# Designing a minibinder against the core-binding domain of XerC

The target is the core-binding domain of XerC, a tyrosine recombinase from Haemophilus influenzae. The site is largely helical, with hydrophobic residues such as Val53, Leu57, Leu74, Leu81 and Val85 lying among the charged Arg16, Arg54, Arg78 and Arg79.

Target sequence: MLTALNRYWDYLRIERQMSPHTITNYQHQLDATIKILAQQDIHAWTQVTPSVVRFILAESKKQGLKEKSLALRLSALRRFLSFLV

Starting binder, 93 residues: SLAELRNMKEIHEVFAEEEPSPVPKYFAKFLEAIIARIEAEGLTAGDPATQRMLRLAVEFARDLDQAEENPDFDDAIADAMLERSERYKDAVN

A model of the two together, with the target as the first chain:
Amino acid sequence: MLTALNRYWDYLRIERQMSPHTITNYQHQLDATIKILAQQDIHAWTQVTPSVVRFILAESKKQGLKEKSLALRLSALRRFLSFLV
Amino acid sequence: SLAELRNMKEIHEVFAEEEPSPVPKYFAKFLEAIIARIEAEGLTAGDPATQRMLRLAVEFARDLDQAEENPDFDDAIADAMLERSERYKDAVN
């Protein structure tokens, strides 16, 4: 999981030239997502399915994420998964 | 694999349900078109045509992410981008 994320951080920094602040915000969200995935014994991005995405959303809401933070988490995850294609 | 592409398309359909952005909806539409082409031509993961279409999907994702940064971005713009990208995909055959 971390190897693919490290490639993504380099892509955002080098090719997209995203601000360090934006990258840090994405890192926080995807790190939290990995912890949720580990609760379901998911340790590879290839194990992510539509039902797993729904679980991430539900667990994030249960943990008390506010609407803005939830939107950021969904956007961060979506963009990363698109990158993995 | 085709199964992995279908999984990714369906994942983005979930995002389309949960986000107001048109990005995941139109990315899923592009993946659907790729899947249909691969099936119609009997292509495998190793075929150069398959690899070209996957690169186009990555490029389309980048274009959508960049367009999303514009506050005027909407369904009409995303649809025009999809139409352009489908023509480009056809041109690589």

All structures and outcomes here are computed by comparing predicted interfaces, and none is measured. Each variant is built from the incumbent, the best design so far. Replaced residues always belong to the binder, and the partners they touch belong to the target.

## 1. Positions 26, 61, 62 and 79

The replacements are Tyr26 to His, Ala61 to Gly, Arg62 to Trp and Asp79 to Glu. Ala61 grazes the target's Ser82, Arg62 grazes Tyr11, Glu15 and Arg16, and the others make no lasting contact.

In the prediction, this set seems to hurt binding. Trp62 settles against the target's Arg16 and Met18, while Gly61 loses touch. Glycine may destabilize helix 3, offsetting the new packing.

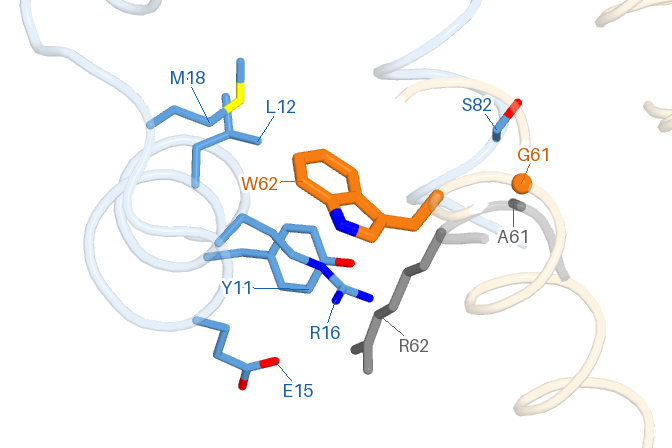
Arg62 to Trp and Ala61 to Gly, with old side chains gray, new ones orange, and target residues including Arg16, Met18 and Ser82 blue. Here and below, any dashes link polar atoms that lie close in one sampled model; the text goes by what most predictions agree on, which may be fewer bonds.

## 2. Positions 7, 12, 19 and 57

This variant takes Asn7 to Tyr, His12 to Asn, Glu19 to Met and Ala57 to Ile. Asn7 hydrogen-bonds to the target's Val48 backbone, and His12 contacts Arg78, Leu81 and Ser82. Glu19 lies against Leu74 and pairs with Arg78, while Ala57 brushes Val85.

Predicted binding strength is far lower than the incumbent's. Tyr7 keeps the hydrogen bond, but Asn12 only skims Arg78 and Met19 cannot form the salt bridge. The binder's Ile11 also loses packing, suggesting a poorly seated helix 1.

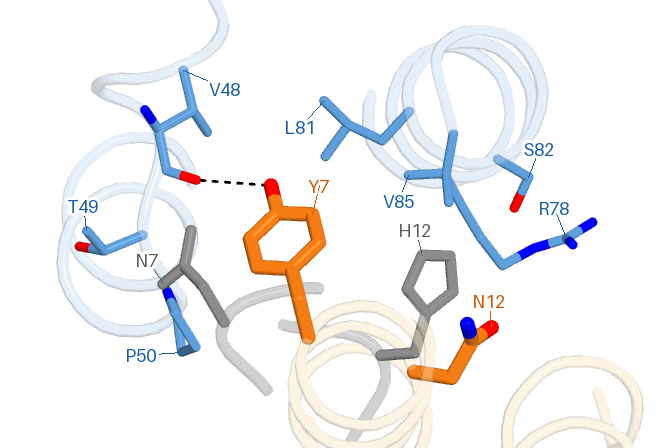
Asn7 to Tyr and His12 to Asn, with the target's Val48, Arg78, Leu81 and Ser82.

## 3. Positions 7, 15, 18 and 58

Here the replacements are Asn7 to Arg, Phe15 to Tyr, Glu18 to Ala and Val58 to Ile. Asn7 bonds to the target's Val48, and Phe15 nestles among Val53, Leu74, Leu77, Arg78 and Leu81. Glu18 rests on Leu57, and Val58 grazes Val85.

The modelled complex seems much more loosely bound. Tyr15 gains backbone hydrogen bonds but loses Leu77 and Leu81, and Ala18 falls short of Leu57. A hydroxyl may be awkward in this greasy pocket.

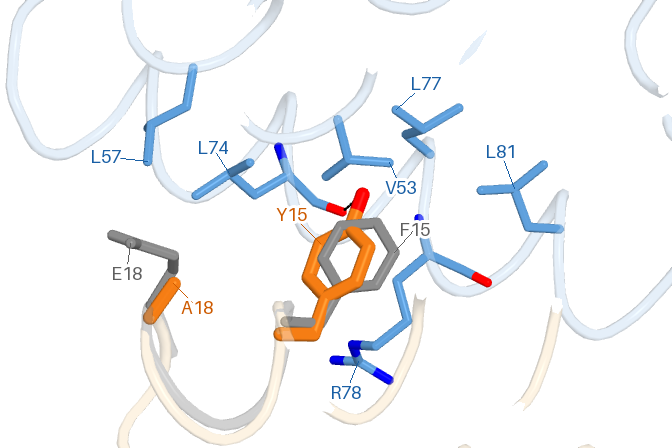
Phe15 to Tyr and Glu18 to Ala, with the target's Val53, Leu57, Leu74, Leu77 and Leu81.

## 4. Positions 18, 19, 62 and 65

This variant combines Glu18 to Leu, Glu19 to Leu, Arg62 to Trp and Asp65 to Asn. Glu18 touches the target's Leu57, Glu19 touches Leu74 and Arg78, and Arg62 lies loosely by Arg16. Asp65 forms salt bridges with Arg78 and Arg79.

Predicted affinity climbs, and this becomes the incumbent. Leu18 spans Leu57 and Leu74, Leu19 covers Ala71 and Leu74, Trp62 meets Arg16 and Met18, and Asn65 hydrogen-bonds to Arg78. Burying more nonpolar surface plausibly repays the lost salt bridges, though no single replacement can be credited.

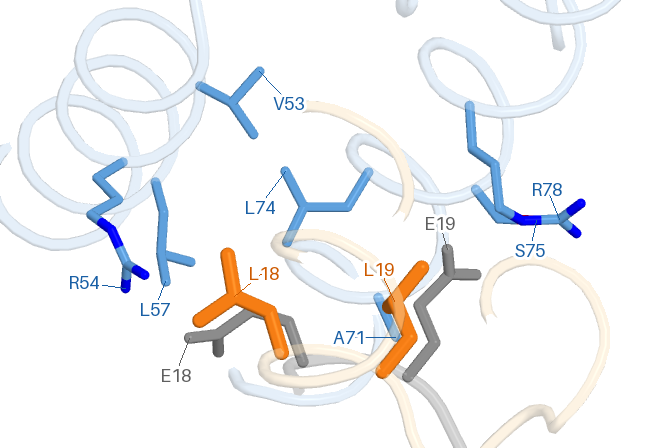
Glu18 to Leu and Glu19 to Leu, with the target's Leu57, Ala71, Leu74 and Arg78.

## 5. Positions 4, 32 and 47

The replacements are Glu4 to Gln, Glu32 to Gln and Asp47 to Ser. Only Glu4 reaches the target, brushing Thr46.

The prediction flags a large drop in affinity. The contacts are essentially unchanged and do not explain it.

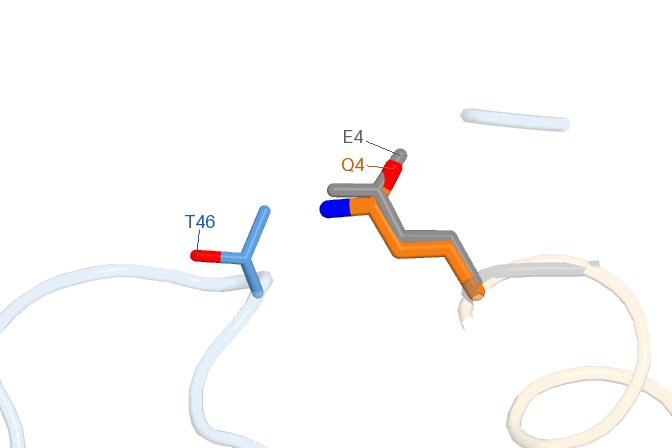
Glu4 to Gln beside the target's Thr46.

## 6. Positions 47, 81 and 89

This variant takes Asp47 to Ser, Met81 to Leu and Lys89 to Ile. None of these binder residues has a stable target contact.

It is the stronger predicted binder and replaces the incumbent. The new side chains also stay off the interface, so any benefit is presumably indirect, perhaps through the binder's fold. Ser47 appears in variant 5 too, so it is unlikely to explain that loss alone.

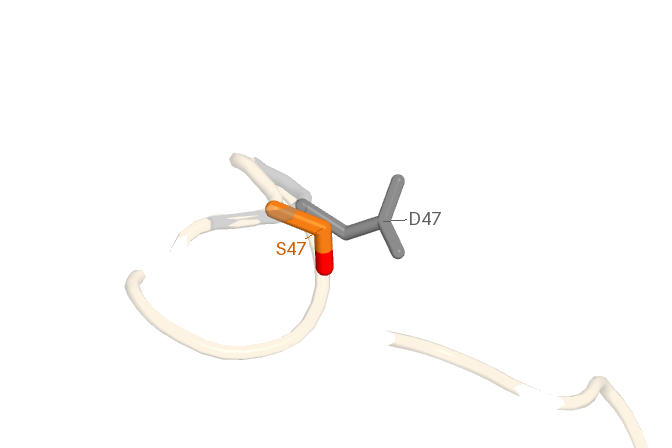
Asp47 to Ser, with no target residue near enough to draw.

## 7. Positions 8, 15, 17 and 19

The replacements are Met8 to Arg, Phe15 to Met, Glu17 to Val and Leu19 to Phe. Met8 lies on the target's Leu81 and Val85, Phe15 fills its pocket, Glu17 pairs with Arg54, and Leu19 touches Leu74.

Together they seem to hurt predicted binding badly. No reliable bound arrangement emerges, so new contacts cannot be read. Placing a charge on a hydrophobic patch while removing the pocket's aromatic ring is a plausible cause.

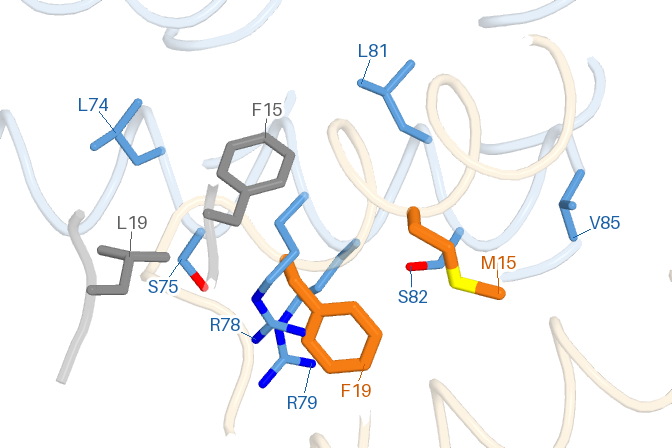
Phe15 to Met and Leu19 to Phe, overlaid on the earlier design's pose, with the target's Leu74, Arg78 and Leu81.

## 8. Positions 19, 61 and 69

This variant carries Leu19 to Trp, Ala61 to Gln and Glu69 to Tyr. Leu19 sits on the target's Leu74, while Ala61 and Glu69 lightly touch Ser82 and Arg79, respectively.

Computed binding strength falls far below the incumbent's. Trp19 reaches Ala71, Leu74 and Ser75, and Gln61 presses on Ser82, but the binder's Leu18, Leu31 and Val58 all lose contacts. The added bulk may push the surfaces out of register.

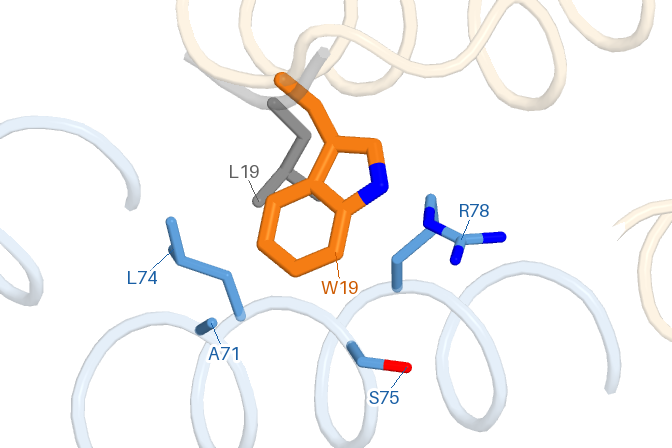
Leu19 to Trp, with the target's Ala71, Leu74, Ser75 and Arg78.

## 9. Positions 4, 10, 18 and 69

The replacements are Glu4 to Asn, Glu10 to Phe, Leu18 to Phe and Glu69 to Val. Leu18 bridges the target's Leu57 and Leu74, while the glutamates graze Thr46, Pro50 and Arg79, respectively.

The predicted complex seems far looser. Phe18 keeps Leu57 but misses Leu74, and Phe10 gains no real packing. As in variant 5, acidic residues are removed, which may reduce attraction to this arginine-rich site.

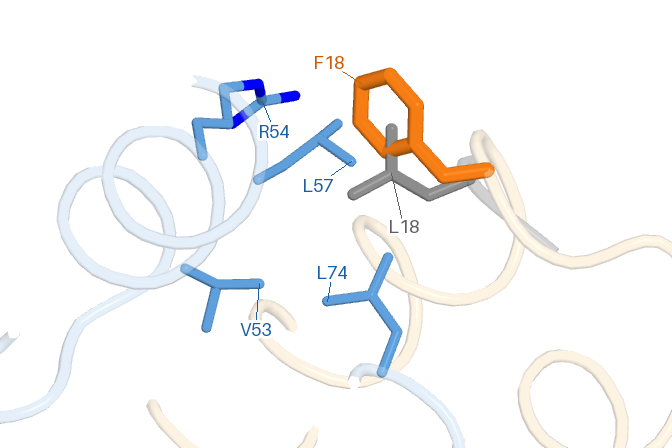
Leu18 to Phe, with the target's Val53, Arg54, Leu57 and Leu74.

## 10. Positions 3, 54, 83 and 85

This variant takes Ala3 to Pro, Leu54 to Lys, Glu83 to Gln and Ser85 to Ala. Only Leu54 touches the target, lightly, at Val85.

Modelled affinity rises, and all these replacements pass into the new incumbent. Lys54 now lies against Val85, presumably using its hydrocarbon stem. Pro3 near a helix start and Ala85 within a helix could also steady the binder, but their effects cannot be separated.

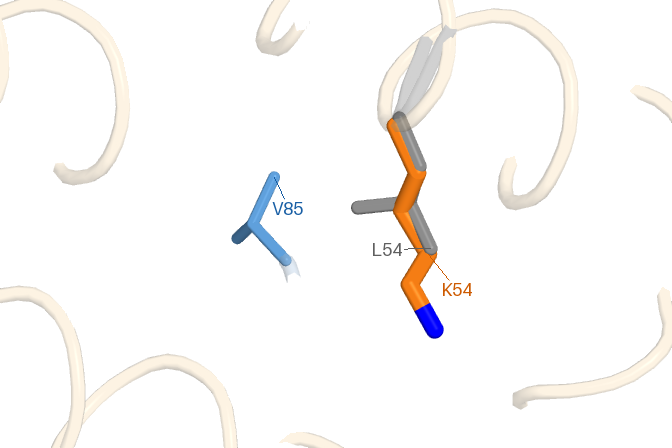
Leu54 to Lys beside the target's Val85.

## 11. Positions 14, 15 and 18

The replacements are Val14 to Ile, Phe15 to Gln and Leu18 to Met. Val14 contacts the target's Pro50, Val53 and Arg54, Phe15 occupies the pocket, and Leu18 covers Leu57 and Leu74.

Predicted affinity is sharply down. Met18 keeps its partners and adds Arg54, but Ile14 loses Val53 and Gln15 retains only Arg78. A polar amide is probably a poor substitute for a ring among leucines.

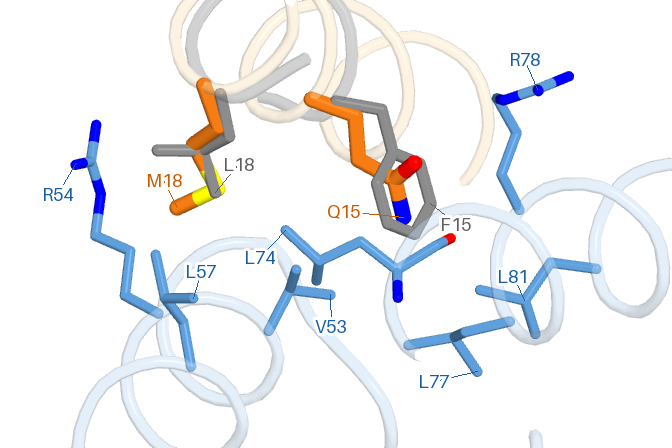
Phe15 to Gln and Leu18 to Met, with the target's Val53, Leu57, Leu74, Arg78 and Leu81.

## 12. Positions 19, 58 and 65

This variant combines Leu19 to Phe, Val58 to Ser and Asn65 to Asp. Leu19 touches the target's Ala71 and Leu74, Val58 touches Phe83, and Asn65 engages Arg78 and Arg79.

It is predicted to be a weaker binder than the incumbent. Asp65 restores its salt bridges, but Phe19 loses Ala71 and Ser58 leaves Phe83. The lost nonpolar packing seems to outweigh the recovered charge pairs.

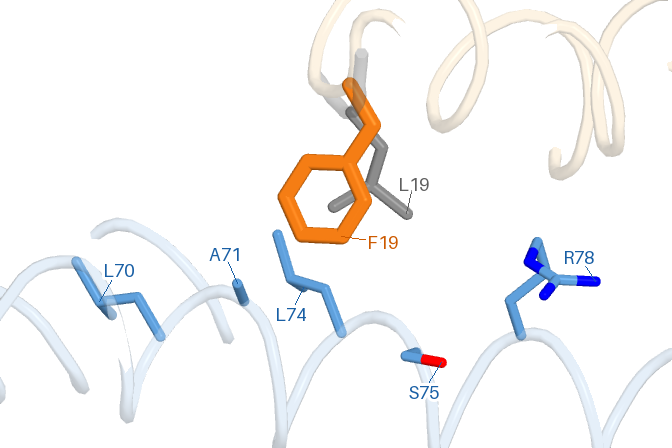
Leu19 to Phe, with the target's Leu70, Ala71, Leu74 and Ser75.

## 13. Positions 15, 58, 68 and 69

The replacements are Phe15 to Ser, Val58 to Ala, Glu68 to Asp and Glu69 to Ala. Phe15 holds the pocket and Val58 meets the target's Phe83. Both glutamates pair with Arg79, and Glu68 also with Arg78.

These shorter side chains seem to hurt modelled binding greatly. Ser15 touches only Leu74, Ala58 leaves Phe83, and Asp68 and Ala69 lose the arginines. Aspartate keeps the charge but apparently lacks the reach.

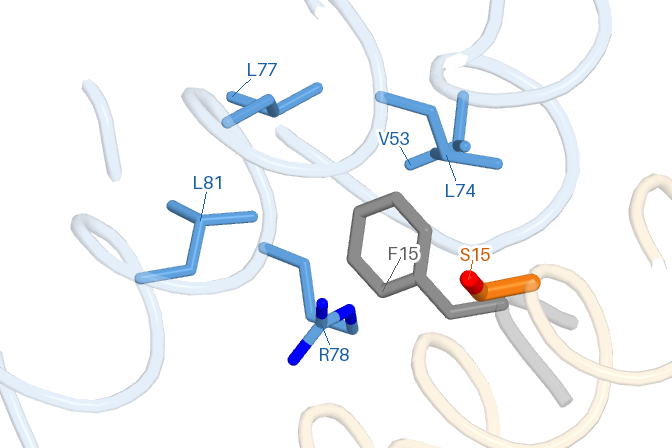
Phe15 to Ser, with the target's Val53, Leu74, Leu77, Arg78 and Leu81.

## 14. Positions 19, 23, 24 and 57

This variant takes Leu19 to Tyr, Val23 to Phe, Pro24 to Asp and Ala57 to Val. Leu19 covers the target's Ala71 and Leu74, Val23 and Pro24 lean on Arg78, and Ala57 brushes Val85.

Expected binding strength is much lower than the incumbent's. Asp24 gains a salt bridge to Arg78 and Val57 meets Val85, yet the binder's Val14, Phe15 and Leu18 each lose packing. Larger side chains or the missing proline may displace helix 1.

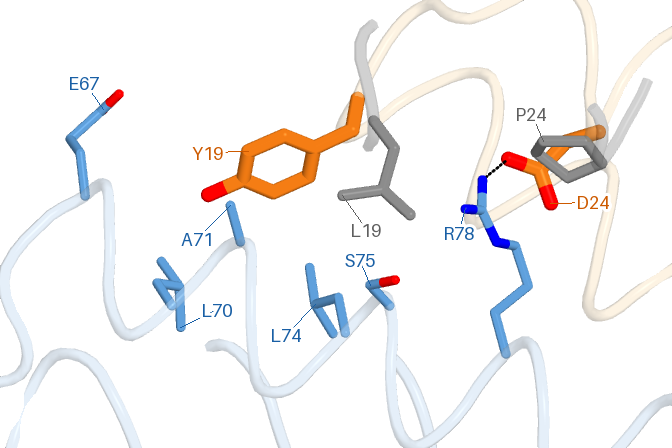
Leu19 to Tyr and Pro24 to Asp, with the target's Ala71, Leu74 and Arg78.

## 15. Positions 7, 17, 23 and 69

The replacements are Asn7 to Leu, Glu17 to Trp, Val23 to Trp and Glu69 to Trp. Asn7 bonds to the target's Val48 backbone, Val23 rests on Arg78, and the glutamates pair with Arg54 and Arg79, respectively.

The computed complex seems far less tightly bound. Trp23 spreads over Arg78, Arg79 and Ser82, but Trp17 and Trp69 find no partner, and Leu7 trades its hydrogen bond for contact with Thr49. The lost polar interactions probably contribute.

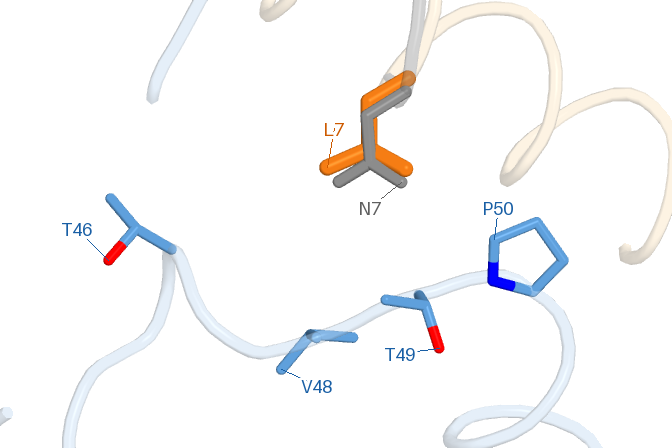
Asn7 to Leu, with the target's Thr46, Val48, Thr49 and Pro50.

## 16. Positions 14, 19, 62 and 65

This variant carries Val14 to Leu, Leu19 to Glu, Trp62 to Phe and Asn65 to Asp. Val14 touches the target's Pro50, Val53 and Arg54, and Leu19 touches Ala71 and Leu74. Trp62 covers Arg16 and Met18, while Asn65 meets Arg78 and Arg79.

Predicted affinity is roughly preserved, and the incumbent stays. Leu14 keeps the same partners, and Glu19 and Asp65 regain their salt bridges. Contacts with Ala71 and Met18 disappear, as does Glu68's bridge to Arg78, so gains and losses may cancel.

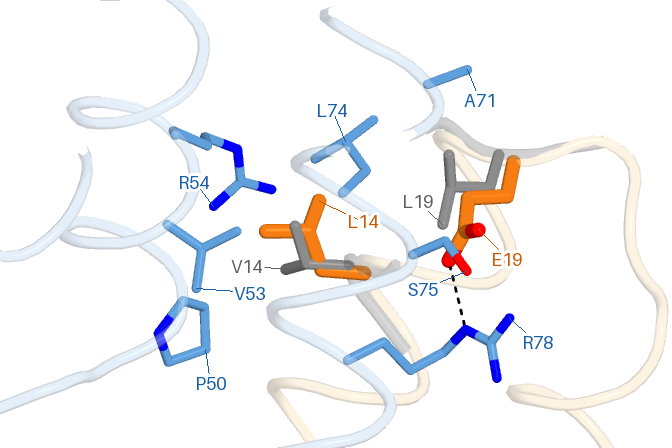
Val14 to Leu and Leu19 to Glu, with the target's Pro50, Val53, Leu74 and Arg78.

## 17. Positions 7, 27, 54 and 59

The replacements are Asn7 to Gln, Phe27 to Leu, Lys54 to Tyr and Glu59 to Lys. Asn7 bonds to the target's Val48, Phe27 covers Ser82 and Val85, and Lys54 also touches Val85. Glu59 pairs with Arg16, close to the like-charged Glu15.

The prediction marks affinity as steeply down. Gln7 adds a backbone hydrogen bond to Thr46, but Leu27, Tyr54 and the unchanged Leu31 all lose Val85, and Lys59 has no partner. Uncovering Val85 and breaking the salt bridge are likely costs.

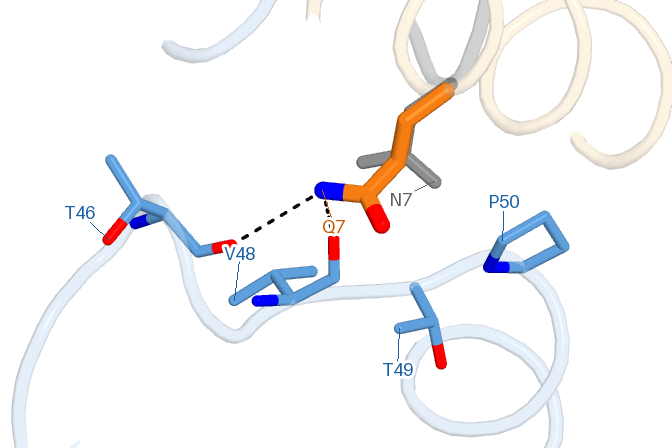
Asn7 to Gln, with the target's Thr46, Val48, Thr49 and Pro50.

## What the target wants

The best design is variant 10, which includes the replacements from variants 4 and 6. It has a confidently modelled interface and is predicted to bind far better than the start.

Final sequence: SLPELRNMKEIHEVFAELLPSPVPKYFAKFLEAIIARIEAEGLTAGSPATQRMKRLAVEFAWDLNQAEENPDFDDAIADALLQRAERYIDAVN

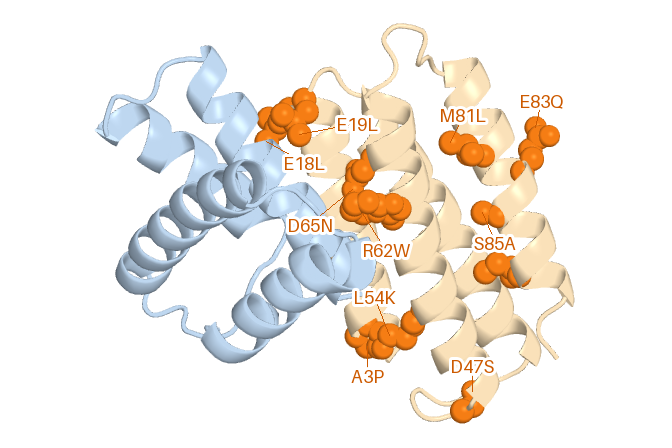
The final complex, with the target pale blue, the binder pale orange, and side chains that differ from the start as orange spheres.

Because replacements come in groups, the preferences are inferences. The predictions favor a hydrophobic face on binder helix 1, with Met8, Ile11, Val14 and Leu18 around Phe15, which fills the pocket formed by the target's Val53, Leu74, Leu77, Arg78 and Leu81. Every variant replacing Phe15 fares far worse, as does every one replacing Asn7, which bonds to the target's Val48 backbone.

On the binder, Phe27, Leu31 and Lys54 cover the target's Val85, Val58 meets Phe83, and an aromatic ring at position 62 lies against Arg16. Glutamates at 17, 59, 68 and 69 pair with the target's arginines. Leu19 with Asn65, or Glu19 with Asp65, can each belong to a comparably ranked design.

The predictions disfavor aromatic bulk at binder positions 18, 19 and 23, small or polar side chains at 15 and 58, and loss of the interface glutamates. A new contact appears to be worth little when it costs the packing already in place.